# Ranking mutations in a minibinder against a STAS/SEC14 domain-containing protein

The target was a STAS/SEC14 domain-containing protein from the Bacteroidota/Chlorobiota group: MKETKFSYYFDEERGILFKTYYGPITIEDINSSWKFAFHEGLIPHRMKGFVLDYRSANFDVEPERHTEIAAFYKRHIEVFGGYKIAIVTEAPRDIVIPVLVEMHDEGYSSRPFSTMEAAISWVQVGFTAHADL

The starting design was a 93-residue minibinder: MSKKEREQLKEFKETTKRIKKLIKKLRKIGNELGIESYMKIVDKQAKHLRDFMEEGELTLEKKNAILRDAEQIVKGLIEFFLEEREKQRRRKQ

Modelled complex:
Amino acid sequence: MKETKFSYYFDEERGILFKTYYGPITIEDINSSWKFAFHEGLIPHRMKGFVLDYRSANFDVEPERHTEIAAFYKRHIEVFGGYKIAIVTEAPRDIVIPVLVEMHDEGYSSRPFSTMEAAISWVQVGFTAHADL
Amino acid sequence: MSKKEREQLKEFKETTKRIKKLIKKLRKIGNELGIESYMKIVDKQAKHLRDFMEEGELTLEKKNAILRDAEQIVKGLIEFFLEEREKQRRRKQ
């Protein structure tokens, strides 16, 4: 059986691109999986944002290399800019990487969650203070 | 207010209190570690809670689910900080 490290699903009703990860995931896996999605045209032009599901995966990434993940998002701001990127992990030890990445957000917003429900809610609605109107 | 709403409000207050205590614990351990980026992580979690408390569009039931999620995130960060503190202690030996 061929093992797949990634899968992609766009939920048109929610406007969310779900990207699911499997097994140990390196920096190279993260970057190549996005480049695959770019090349195959899997990212719609109009959406609410992304949910990156790591519940069946783990970060095989040393914490100090989080800046490489953030650099990739910034380099591809034409894809990620203006969107929310929710990361879902149930393992406490896998939380630190996306927390560190979030501290480097520029032009897009990323944030870790422990449940799909919270991640979906954040991408669709957000939890920021009301904008001045 | 219904019985269900009273129970949900009680849960909201209790969970918020627990998260504040967890962030306080996280800050204490972060201070002991002396790593600036870890203190920024603590500040970010506190900001997330403050911003969430000002959210006005979500039902109380949905707010409680999101707070339980936030509680697990902070608990996971505490576990990471404790592991880092143990690593520092081993390096001193």

The site combined a largely hydrophobic helical stretch of the target (I95, V96, V99, L100, E102, M103), a strand and loop running from R111 to T115, and a further helix carrying E117, A118, S121 and W122. The binder faced it with helices 2 and 3.

All structures and binding effects described here were predicted by a model, not measured in a laboratory. Each candidate was made from the best design so far, the incumbent, and ranked against it.

## H48->W

Putting tryptophan at H48 in binder helix 2 ranked worse than the starting design. The histidine had hydrogen-bonded to target E102 and R111, whereas tryptophan only rested against R111. A new contact between binder I66 and target W122 apparently did not make up for the lost polar interactions.

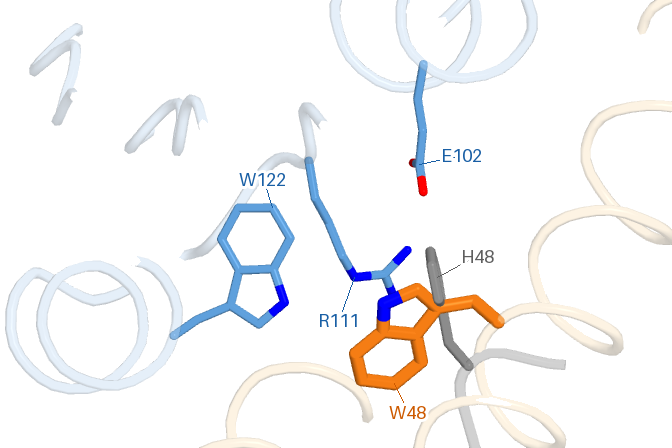
H48->W near target E102, R111 and W122, with the old side chain in gray, the new one in orange and target residues in blue. The close-ups each come from a single predicted structure, whose polar contacts are dashed; some don't hold up in repeat predictions, and the text doesn't count them.

## I41->M

The predicted effect of I41->M, also in helix 2, was negative. Both side chains lay against target V99, L100 and M103, so the contacts alone did not explain it. Possibly the flexible methionine paid more to settle on this patch than the stiffer, branched isoleucine.

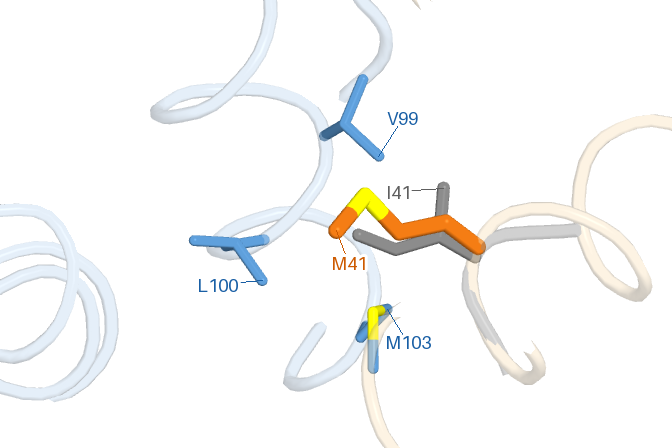
I41->M beside target V99, L100 and M103.

## Q72->D

In helix 3, Q72->D ranked lower. Glutamine had only grazed target I95 and S114, while aspartate formed a hydrogen bond to S114. The cost of stripping water from a carboxylate, or aspartate's poor helix propensity, may have outweighed that bond.

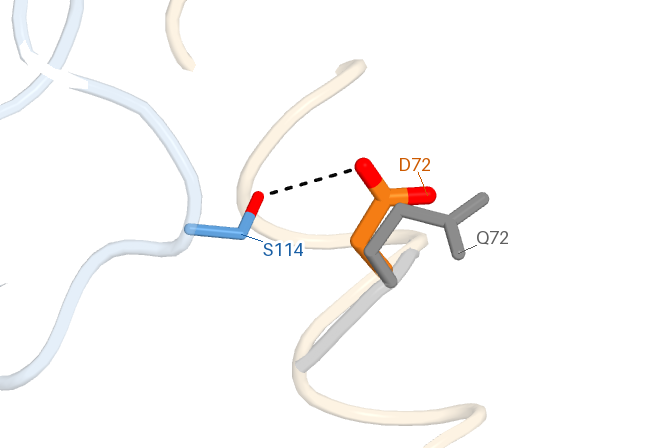
Q72->D with target S114.

## I73->E

The I73->E candidate ranked far worse. From helix 3, isoleucine had nestled against target I95, P112 and F113. Glutamate touched I95 and V99 and brought its charge close to target E102, so it probably suffered both greasy surroundings and repulsion.

Binder K44 gained a salt bridge to target E102, but binder H48 lost its hydrogen bond to that residue. Binder D69 also lost a hydrogen bond to target T115, and binder I66 left target A118.

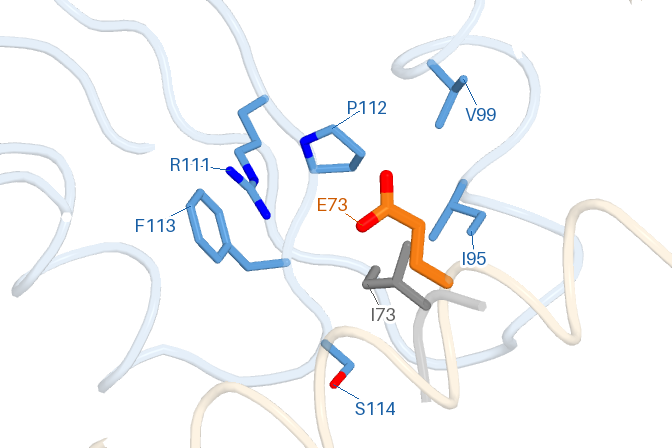
I73->E among target I95, V99, R111, P112, F113 and S114.

## I73->M

Methionine at the same position also ranked far lower. It still met target I95, P112 and F113, but the binder shifted on the target, and binder L77 came away from target V99. This suggested that side-chain shape mattered here as well as hydrophobicity.

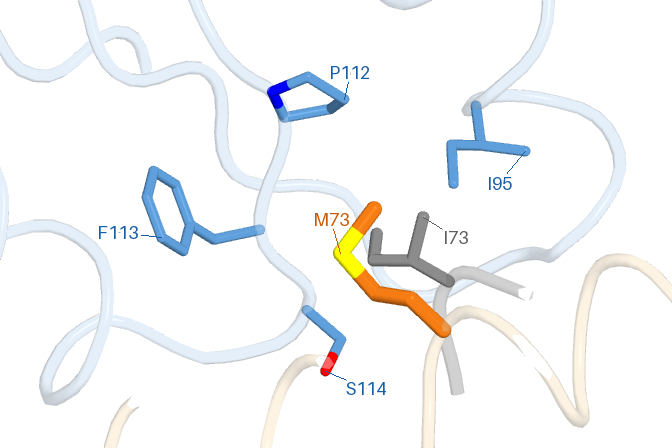
I73->M with target I95, P112, F113 and S114.

## K62->S

For K62->S in helix 3, the predicted effect was strongly negative. Lysine had merely brushed target S121, serine made no lasting contact, and binder I41 lost touch with target L100. Such small changes hardly explained the drop, although serine may have made the helix less stable.

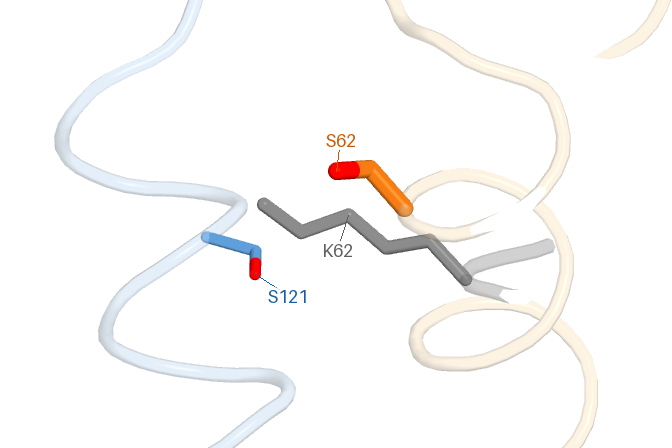
K62->S near target S121.

## K44->Y

Replacing K44 in helix 2 with tyrosine ranked worse. Lysine had lain against target E102, while tyrosine leaned on M103 instead, and binder I66 lost its contact with target A118. The bulky ring may have disturbed how the two helices sat on the site.

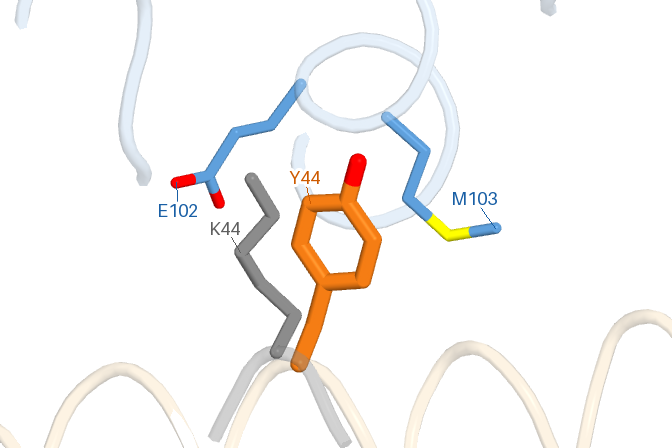
K44->Y beside target E102 and M103.

## D69->N

D69->N in helix 3 ranked far worse. Aspartate had hydrogen-bonded to both the backbone and side chains of target S114 and T115. Asparagine kept the S114 bonds and the contacts with F113 and A118, but let go of T115. An amide replaces an acceptor oxygen with a donor group, which perhaps fitted this loop poorly.

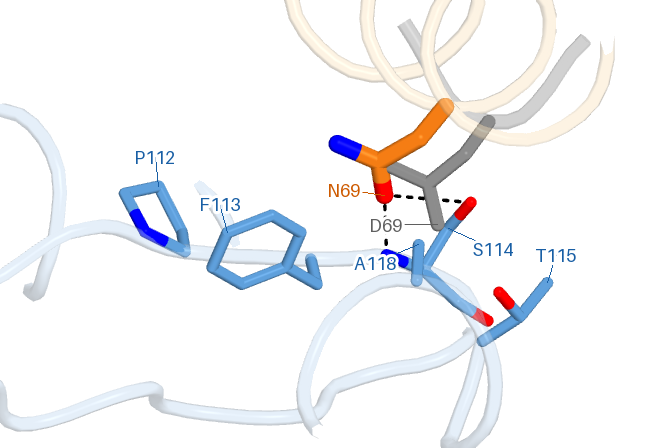
D69->N with target P112, F113, S114, T115 and A118.

## D51->L

Leucine in place of D51, in helix 2, had a strongly negative predicted effect. Aspartate had made only glancing contact with target A129, and leucine found no steady partner. The contacts offered no explanation, and the starting design remained the incumbent.

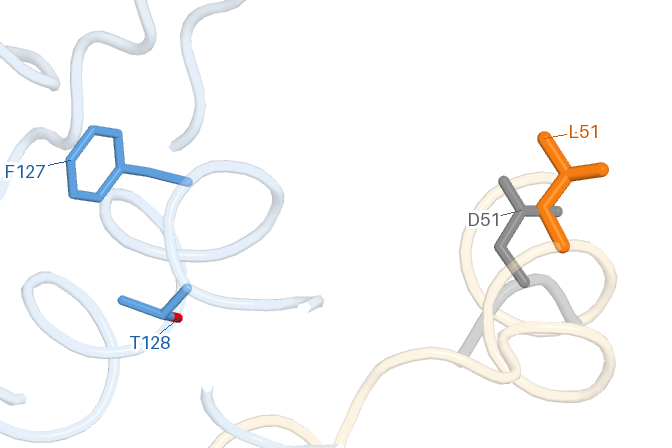
D51->L near target F127 and T128.

## A65->I

The A65->I candidate ranked better and became the incumbent. On helix 3, alanine had scarcely reached target E117, whereas isoleucine settled against both E117 and A118. The larger hydrophobic side chain probably filled spare room beside this target helix, where even a glutamate offers methylene groups to lean on.

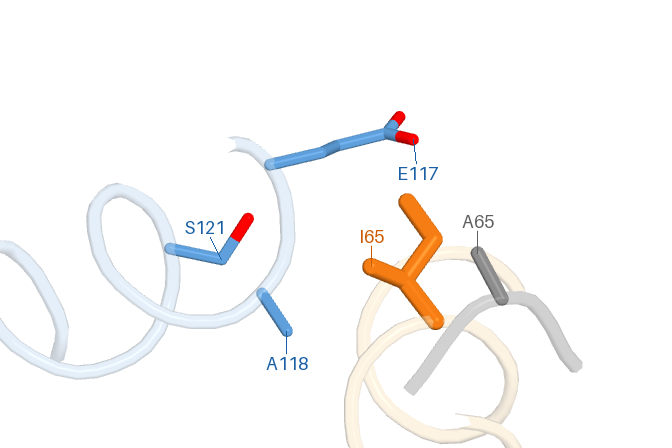
A65->I beside target E117, A118 and S121.

## D69->S

Added on top of A65->I, D69->S ranked higher and was carried forward. Serine kept the hydrogen bonds to target S114 but gave up those to T115, while binder Q72 and I73 both gained contact with S114.

Asparagine had lost T115 too, so that loss alone could not account for both outcomes. The smaller serine may have let helix 3 sit closer to the loop, although the two mutations were tested with different residues at binder position 65.

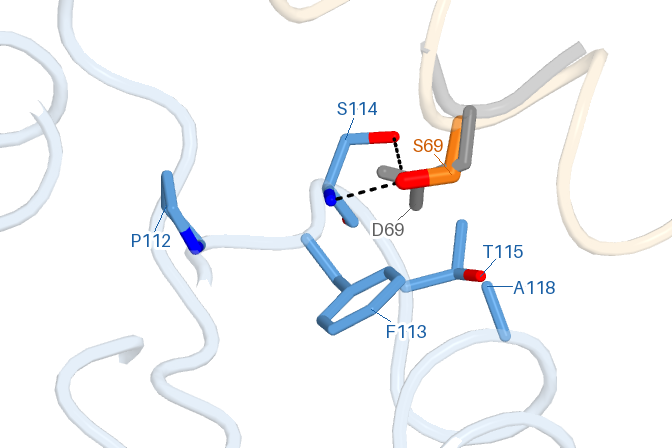
D69->S with target P112, F113, S114, T115 and A118.

## K44->V

K44->V ranked about level with the incumbent and was not kept. In this background lysine touched both target E102 and M103, and valine retained only M103. A positive charge at this position therefore seemed dispensable.

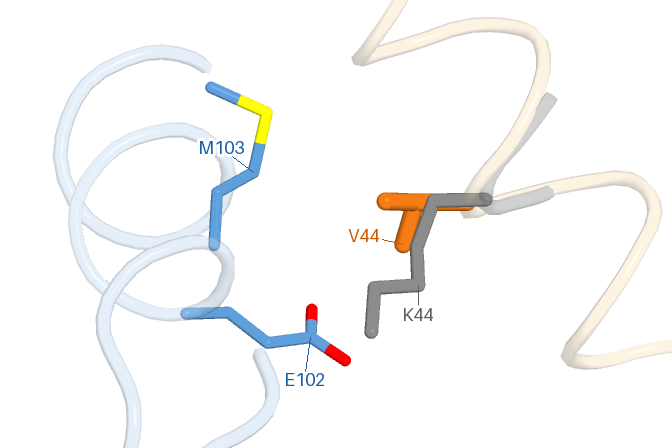
K44->V beside target E102 and M103.

## F52->T

The predicted effect of F52->T in helix 2 was positive, and it joined A65->I and D69->S in the incumbent. Phenylalanine had rested on target F127 in the starting design but by now had no stable partner. Threonine only skimmed target R111.

Elsewhere, binder loop residue E55 gained contact with target V125. Binder I41 lost target L100, and target S114 lost its side-chain hydrogen bond with binder S69 and its contact with binder I73. Removing an idle aromatic ring may have helped the binder loop settle, but these mixed changes gave no clear cause.

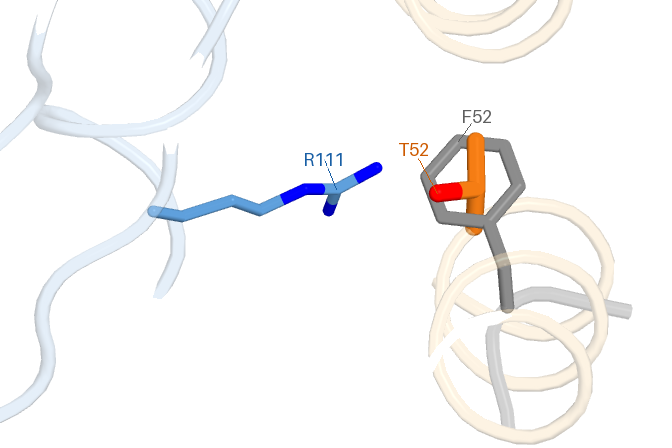
F52->T near target R111.

## K44->I

Isoleucine at position 44 left the ranking essentially unchanged, so lysine stayed. Like valine, it kept target M103 and dropped E102. Binder S37 also reached M103, and binder S69 regained its side-chain bond to target S114 as binder Q72 moved off that residue. The gains and losses may simply have cancelled.

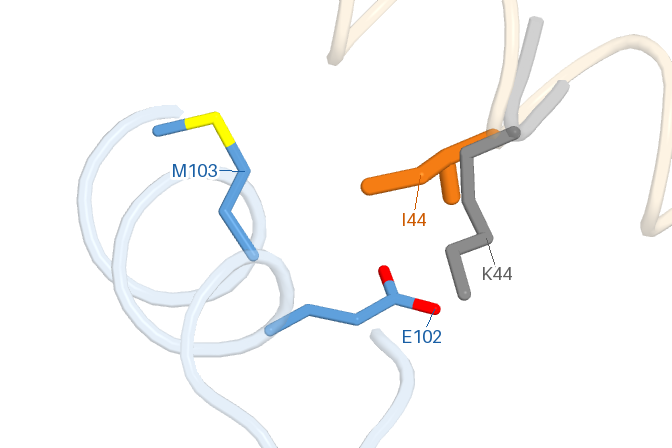
K44->I beside target E102 and M103.

## Q72->H

Q72->H had a neutral predicted effect and was not adopted. Histidine lay against target S114, as glutamine had, and added a hydrogen bond to the backbone of target E90. As with aspartate here, an extra hydrogen bond did not translate into a higher rank.

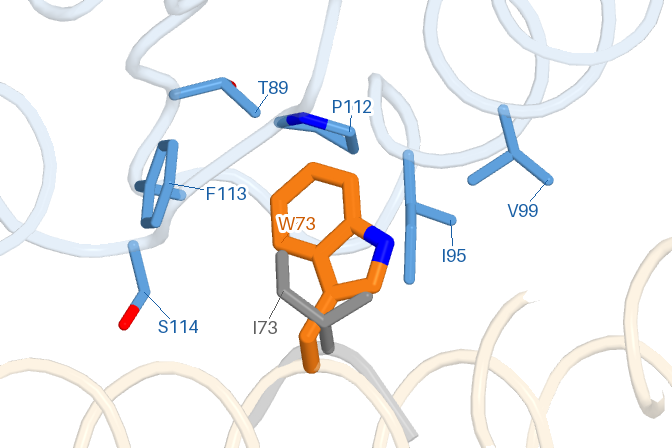
Q72->H with target E90, I95 and S114.

## I73->W

With I73->W, the design ranked lower. Tryptophan kept target I95, P112 and F113 and spread onto T89, V99 and S114, while binder S69 recovered its side-chain bond to S114. Despite this broader footprint, the ring was probably too large for a space that suited isoleucine.

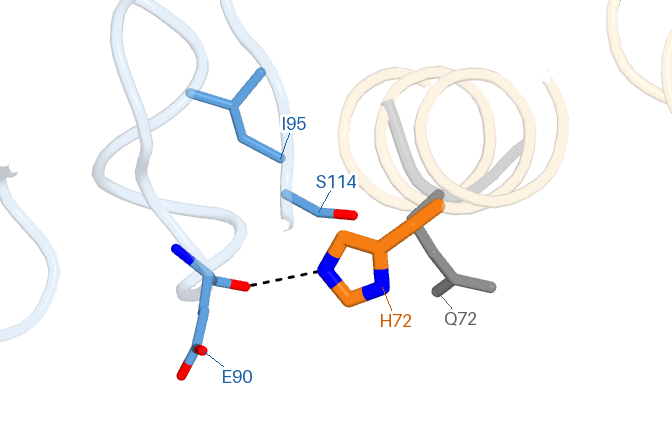
I73->W among target T89, I95, V99, P112, F113 and S114.

## I41->H

Histidine at position 41 ranked far worse. Isoleucine had covered target V99 and M103, but histidine held only M103. Binder Y38 picked up target L100 and M103, and binder Q45 reached target E102. Meanwhile, binder K44 lost both E102 and M103, and binder H48 lost its hydrogen bond to E102. A polar ring on this hydrophobic patch seemed to unsettle much of helix 2's interface.

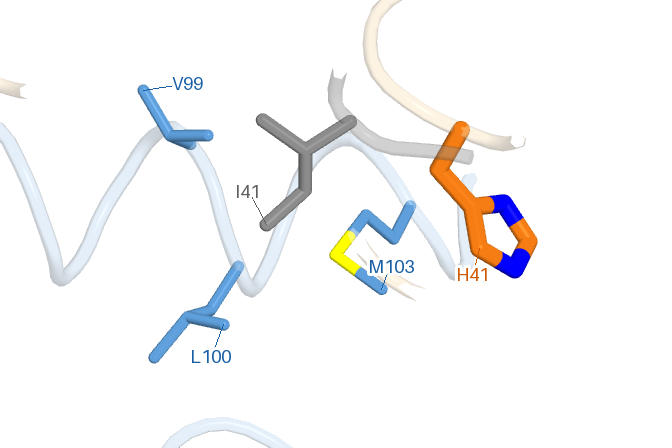
I41->H beside target V99, L100 and M103.

## The best design and what the target wanted

The best design combined A65->I/D69->S/F52->T: MSKKEREQLKEFKETTKRIKKLIKKLRKIGNELGIESYMKIVDKQAKHLRDTMEEGELTLEKKNIILRSAEQIVKGLIEFFLEEREKQRRRKQ

It ranked far better than the starting design, and its interface was predicted with confidence.

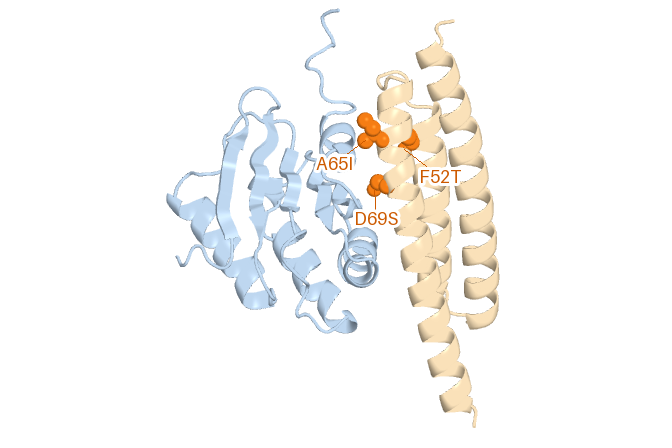
The final complex, with the target in pale blue, the binder in pale orange and the side chains changed by A65->I/D69->S/F52->T as orange spheres.

The predictions favored a hydrophobic center with well-matched shapes: binder I41 on target V99 and M103, and binder I73 on target I95, P112 and F113. Isoleucine outranked every replacement tried at either position. Binder L77 and F80, which were never varied, extended this surface over target I95, V96 and V99.

Around that center, the predictions favored histidine at binder position 48 to hydrogen-bond with target E102, isoleucine at 65 to reach target E117 and A118, and a small serine at 69 against the backbone of target S114. Threonine was preferred to phenylalanine at 52. Position 44 tolerated lysine, valine or isoleucine, and position 72 glutamine or histidine.

The changes to avoid, by these predictions, were charged, flexible or oversized side chains at binder position 73, methionine or histidine at 41, tyrosine at 44, tryptophan at 48, asparagine at 69 and aspartate at 72. Binder D51 and K62 were also better kept, even though they made little contact with the target.